# Side-chain substitutions in a minibinder for 3-dehydroquinate dehydratase

The target was 3-dehydroquinate dehydratase from Pseudomonadota.

Target sequence: MHLAYVSLPGRGANDRFLAAIAERAQAAGLRLAGTVQVNIQREGRIKCDMDLRVLPGGPVLRISEDRGNGARGCRLDAGVLEAAVLGVTAALPGADLLLVNKFGKQEADGRGFAPLIAEALSRGIPVLAGVNGLNLPAFQAFADGLAAPLAADQALVMDWCRRVCRLQPA

Starting binder sequence: DDDLEEEIEEIAERIKIFRTLLKNVIKMIKKVDDGDGDDDDEAIRRRLYDIAGRLIRKLKKLKKKLKRKRRRKRKQ

All target–binder complexes were modelled, and every binding outcome is a prediction drawn from them rather than a measurement.

## The two helical faces

The first variant, Ile17Ala/Leu21Val/Met28Gln, ranked far worse than the starting design, which served as the baseline. On the binder's first helix, Ile17 had packed against target Met1 and Leu146, Leu21 against Ala118, Leu121 and Leu146, and Met28 against Gly110, Ala114, Pro115 and Phe142. The variant could not be placed reliably. Shrinking two hydrophobic side chains and making another polar probably eroded this largely apolar contact.

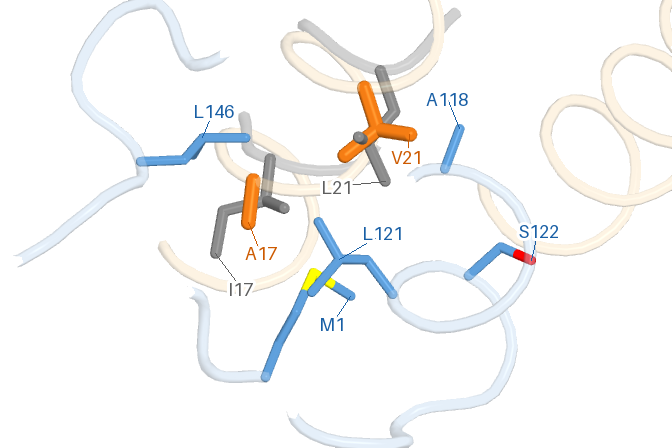
Leu21Val and Ile17Ala, laid onto the earlier design's pose near target Met1, Ala118, Leu121 and Leu146, with old side chains gray, new ones orange and target residues blue. Throughout, dashed lines are the polar contacts of just the one model drawn; only those that persist from model to model count as bonds in the text.

Asp40Glu, on the second helix, was predicted to be neutral, and the baseline stood. The aspartate had rested against target Glu82, whereas the longer glutamate hydrogen-bonded to the backbone of Gly79. The two arrangements appeared to be of similar value.

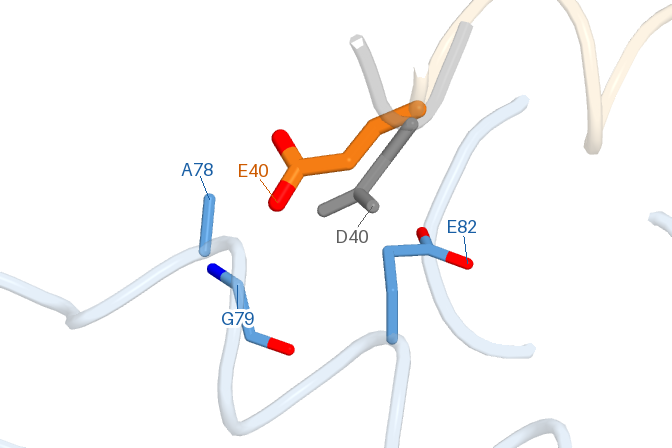
Asp40Glu with target Ala78, Gly79 and Glu82.

With Leu21Phe/Lys31Ala/Val32Ala, the modelled interaction got weaker. Binder Lys31 had hydrogen-bonded to the backbone of target Ala108 and lain against Asp109, while Val32 only grazed Gly110 and Arg111. No dependable complex emerged. Either the loss of the lysine's bond or an aromatic ring in the space fitted by Leu21 could have been responsible.

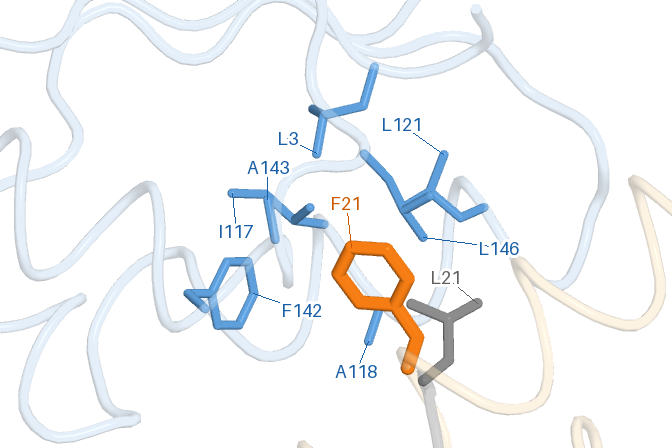
Leu21Phe among target Ala118, Leu121, Phe142 and Leu146.

Lys31Gly alone was also inferior by the score, and its binding mode was uncertain. Glycine could not reach target Ala108 or Asp109, and it also tends to destabilize helices. Since alanine had likewise appeared in a poorer variant, the lysine's long, positively charged side chain seemed useful beside this acidic target loop.

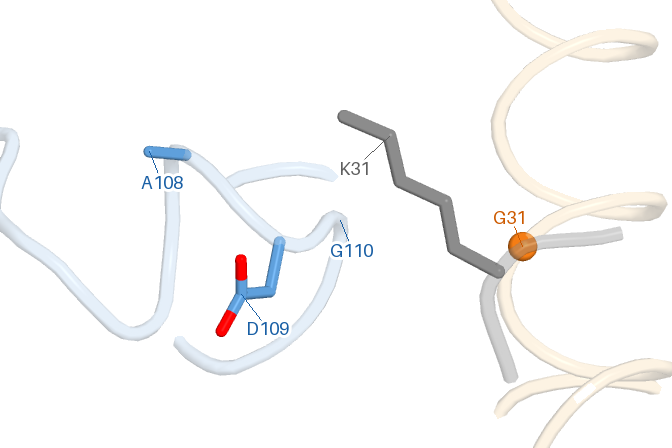
Lys31Gly beside target Ala108, Asp109 and Gly110.

Ile17Val/Asp40Asn/Ile44Glu was predicted to be deleterious and gave no trustworthy pose. Two of the substitutions were conservative, but the third put a carboxylate where binder Ile44 had packed against target Glu82 and Arg111. Repulsion from Glu82 was plausible, although that substitution was not tested alone.

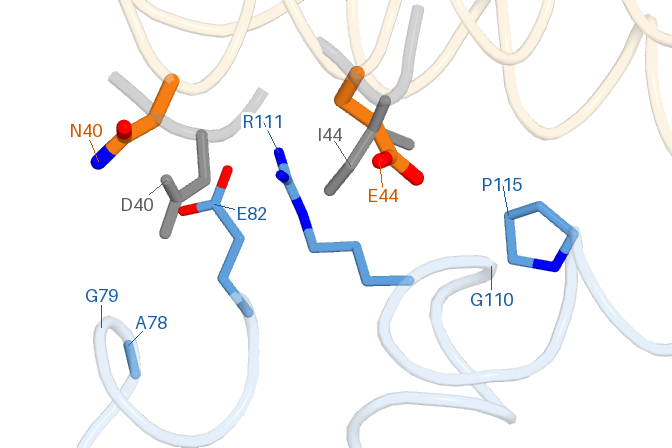
Ile44Glu and Asp40Asn near target Gly79, Glu82, Arg111 and Pro115.

The modelled interface deteriorated sharply with Leu21Phe/Leu48Met/Leu55His. Besides Leu21, this variant replaced two leucines of the second helix: Leu48, which had covered target Pro115, and Leu55, which had rested on Ser122. Its position on the target was unresolved. Changes in shape, and in polarity at position 55, may have disturbed the packing of both helices together.

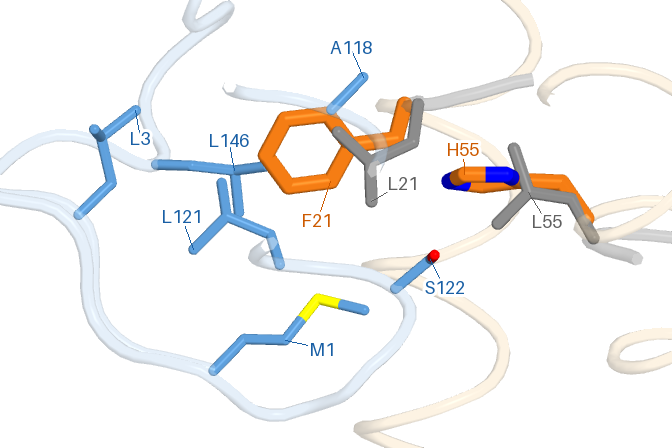
Leu21Phe and Leu55His near target Met1, Ala118, Leu121, Ser122 and Leu146.

Met28Val ranked far worse on its own, leaving no convincing binding mode. The long, flexible methionine had spanned target Gly110, Ala114, Pro115 and Phe142. Valine is hydrophobic too, but it is short, branches near the backbone and is less suited to a helix. Together with the earlier glutamine variant, this suggested that the site needed both reach and apolar character.

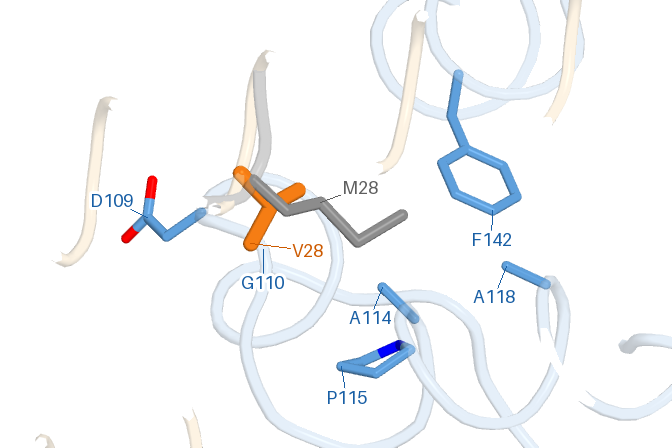
Met28Val, laid onto the earlier design's pose, with target Gly110, Ala114, Pro115 and Phe142.

Leu21Trp/Asp41Glu/Lys58Arg was markedly inferior by the score and could not be docked with confidence. Binder Asp41 had formed a salt bridge with target Arg111, and Lys58 had scarcely reached Ser122. Both replacements preserved charge, making the bulky tryptophan the likelier cause. Every variant altering Leu21, whether to a smaller or a larger residue, had ranked worse, though always alongside other changes.

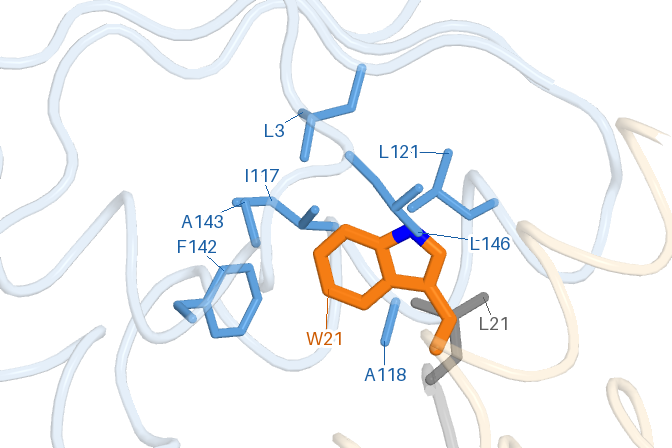
Leu21Trp among target Ile117, Ala118, Leu121, Phe142 and Leu146.

Arg47Ala made the modelled interaction much weaker and its geometry uncertain. This second-helix arginine had only brushed target Glu82, Val85 and Leu86, so direct contacts did not explain the size of the effect. Longer-range attraction to the target's acidic residues may have contributed.

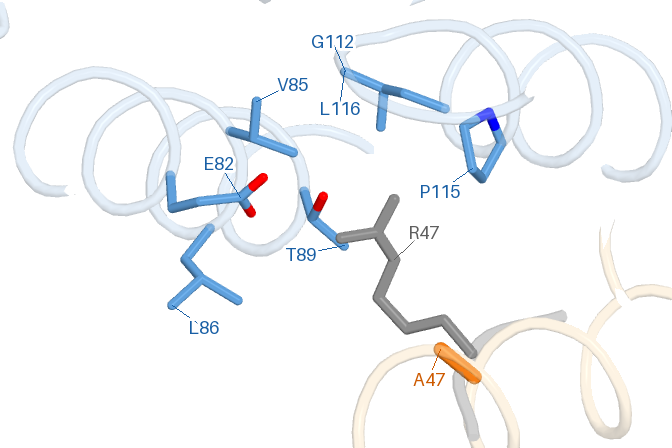
Arg47Ala near target Glu82, Val85, Leu86 and Thr89.

## The target's Phe142–Leu146 segment and Arg111 loop

Asn24Ile was predicted to be strongly beneficial and became the baseline. On the first helix, the asparagine had hydrogen-bonded to the backbone of target Phe142; the isoleucine instead packed along Phe142, Ala143, Asp144 and Leu146. Burying this mostly apolar surface was apparently worth more than the polar bond. Elsewhere, binder Arg54 gained a hydrogen bond to target Ser122, while Ile17 lost its packing on Leu146 and Ile51 its packing on Pro115.

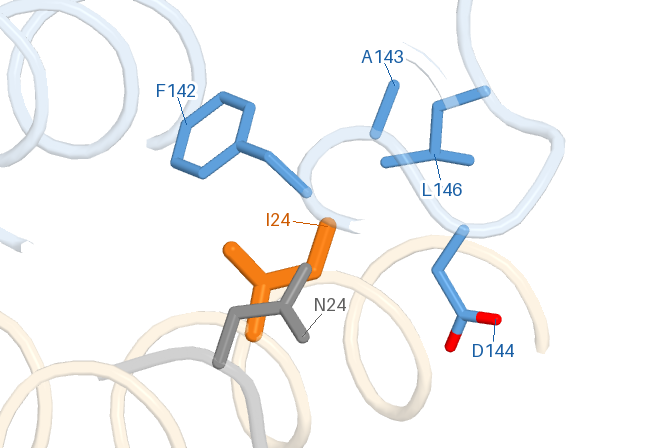
Asn24Ile against target Phe142, Ala143, Asp144 and Leu146.

Against this baseline, Gly35Glu/Asp41Glu/Ile44Trp ranked far worse. Glu35, in the binder's connecting loop, formed a new salt bridge with target Arg111, and Glu41 kept the existing one. Trp44 packed on Val85, Arg111, Gly112 and Pro115, while binder Arg54 lost its bond to target Ser122. The added contacts did not account for the outcome; the large ring may have displaced the helix, or the loop may have needed glycine's flexibility.

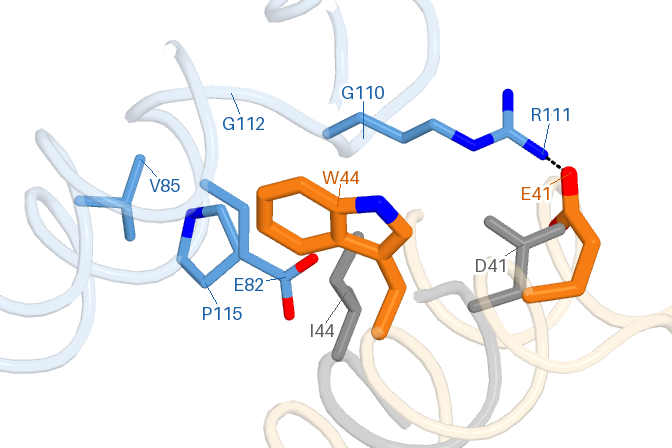
Ile44Trp and Asp41Glu near target Glu82, Val85, Arg111 and Pro115.

Thr20Phe/Lys23Asn/Val32Leu caused a large deterioration of the modelled interface, with no reliable placement. Binder Thr20 had fitted against target Asp144 and Leu146, Lys23 had paired with Asp144, and Val32 had skimmed the Asp109–Arg111 loop. Crowding by the larger side chains and loss of the charge pair were both possible causes.

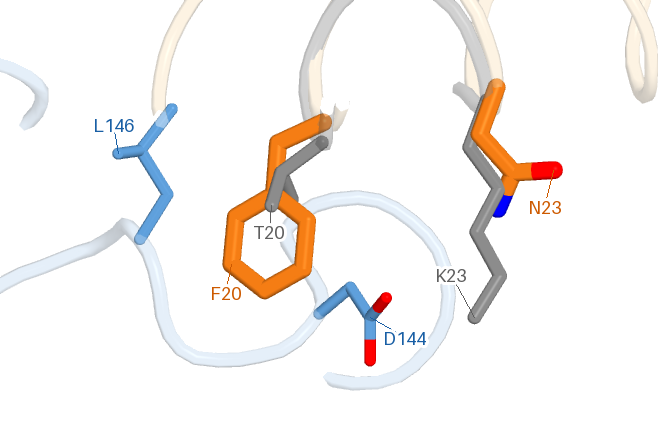
Thr20Phe and Lys23Asn beside target Asp144 and Leu146.

## The flanks of the interface

Asp40Ala/Ile44Val/Arg54Val left the score essentially unchanged and was not retained. Ala40 made no lasting contact, and Val44 gave up packing on target Glu82 and Arg111 for glancing contact with Gly110 and Pro115. Val54 lost the arginine's salt bridge to Glu119 and hydrogen bond to Ser122, but also its proximity to the like-charged Arg123. That relief, and a new salt bridge from binder Arg47 to target Glu119, may have offset the losses.

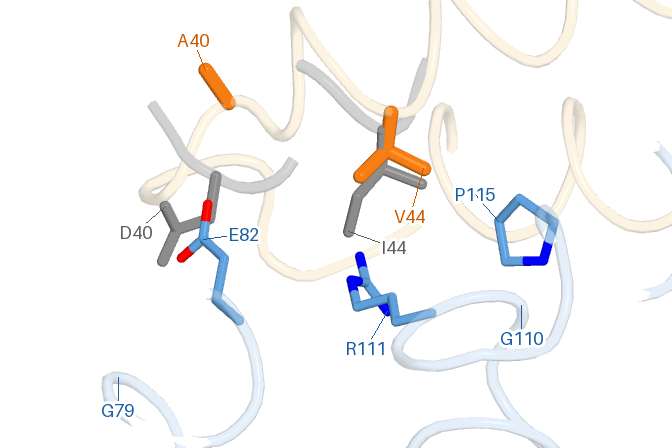
Ile44Val and Asp40Ala near target Glu82, Gly110, Arg111 and Pro115.

For Leu55Ala, the modelled interaction got weaker. The alanine no longer reached target Ser122, and the first helix was affected too: Thr20 lost its packing on target Leu146, and Lys23 and Ile24 lost their contacts with Asp144, although Lys27 gained a hydrogen bond to the Ala141 backbone. Leu55 therefore seemed to help seat the whole binder.

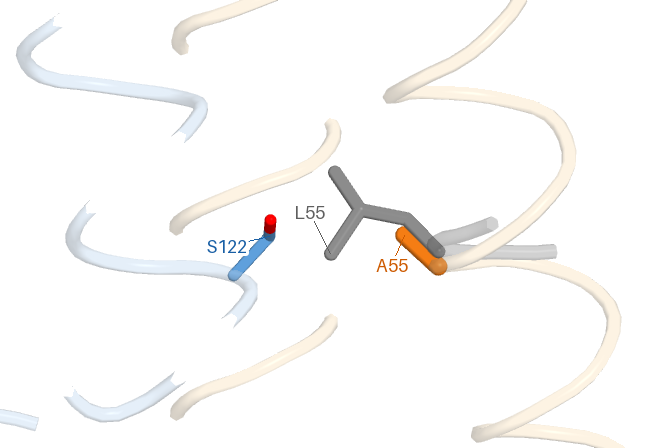
Leu55Ala opposite target Ser122.

Ile17Ser/Lys27Arg/Val32Ile was superior by the score and was carried forward as the baseline. Ser17 still lay against target Met1, so a large hydrophobe there was not essential. Arg27 formed a salt bridge with Asp144, which the lysine had hardly reached, and Ile32 packed on Arg111, where the valine had made only marginal contact. Binder Leu21 also gained packing on target Leu146. Firmer contacts at the edges plausibly explained the gain, but no single substitution could be credited.

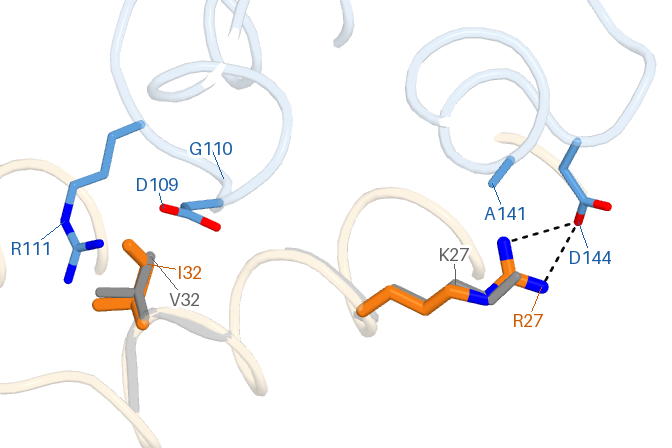
Val32Ile and Lys27Arg with target Asp109, Arg111, Ala141 and Asp144.

Ile32Leu/Ile51Lys/Arg54Gln was predicted to be highly deleterious. Leu32 still packed on target Arg111. On the second helix, Lys51 exchanged the isoleucine's packing on Ala118 for a salt bridge with Glu119 and a hydrogen bond to Ser122, while Gln54 lost the arginine's hold on Ser122. Binder Leu21 and Leu55 also lost packing on target Leu146 and Ser122, respectively. The new polar bonds apparently could not repay the lost packing or the cost of partly burying a charge.

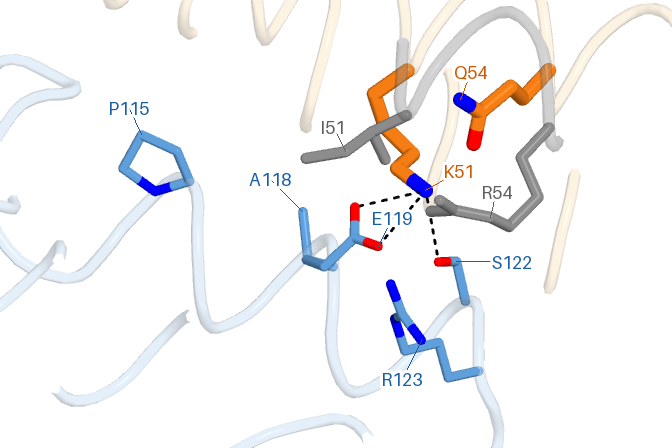
Ile51Lys and Arg54Gln near target Ala118, Glu119, Ser122 and Arg123.

Arg45Val/Asp50Arg/Arg54Ile ranked level with the baseline, which was kept. Binder positions 45 and 50 had no persistent target contact before or after. Ile54 gave up the arginine's interactions with target Ser122 but escaped its repulsion from Arg123, while Ile32 and Ile51 lost packing on target Arg111 and Ala118. As with valine earlier, Arg54 appeared replaceable, perhaps because its favorable and unfavorable interactions nearly cancelled.

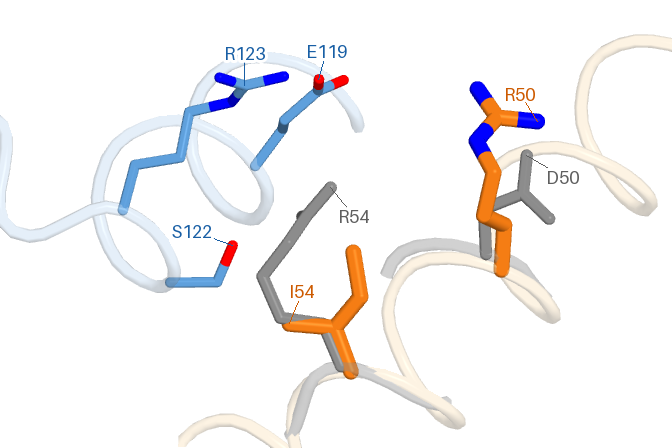
Arg54Ile and Asp50Arg near target Glu119, Ser122 and Arg123.

With Lys23Pro, the modelled interface deteriorated. In this baseline the lysine made only slight contact with target Asp144, and the proline made no steady contact. Binder Thr20 lost its packing on Asp144, and Leu21 and Ile24 theirs on Leu146, despite new contacts from Arg27 to Asp144 and from Lys58 to the Ser122 backbone. Proline, lacking a backbone amide hydrogen, probably distorted the helix carrying these side chains.

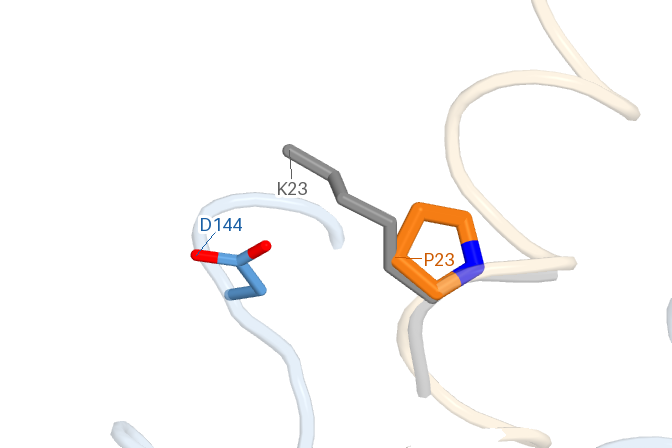
Lys23Pro beside target Asp144.

## The interface as a whole

The best design carried Ile17Ser/Asn24Ile/Lys27Arg/Val32Ile. It ranked far better than the starting design, and its interface was predicted with confidence.

Final binder sequence: DDDLEEEIEEIAERIKSFRTLLKIVIRMIKKIDDGDGDDDDEAIRRRLYDIAGRLIRKLKKLKKKLKRKRRRKRKQ

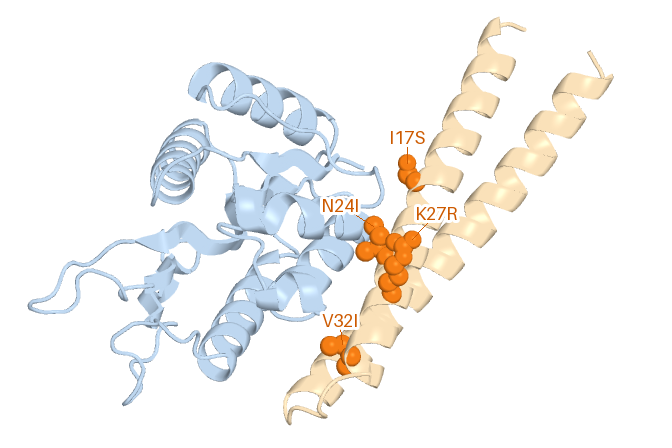
The final complex, with the target pale blue, the binder pale orange and side chains differing from the start shown as orange spheres.

The predictions favored a well-fitted aliphatic core on the binder's first helix: leucine at 21 against target Ala118, Leu121 and Leu146, isoleucine at 24 along Phe142–Leu146, and a long, apolar methionine at 28 over Ala114, Pro115 and Phe142. Positions 24 and 28 were supported by single substitutions, position 21 only by combined ones. On the second helix, Leu55 was favored against target Ser122, with Leu48 and Ile51 continuing the hydrophobic face over Pro115 and Ala118.

Around this core, the predictions favored long basic side chains: Lys31 at target Ala108 and Asp109, Arg47, which finally hydrogen-bonded to Thr89, and, less certainly, Arg27 at Asp144. Binder Ile32 and Asp41 met target Arg111, while positions 17, 40, 45, 50 and 54 appeared more tolerant of change.

The predictions argued against shortening binder residues 28, 31, 47 or 55 and against proline within the first helix. More tentatively, they disfavored aromatic residues at 20, 21 or 44 and new charges at 44 or 51. Extra salt bridges did not by themselves improve the ranking, and the clearest predicted gain came from matching a hydrophobic side chain to apolar target surface.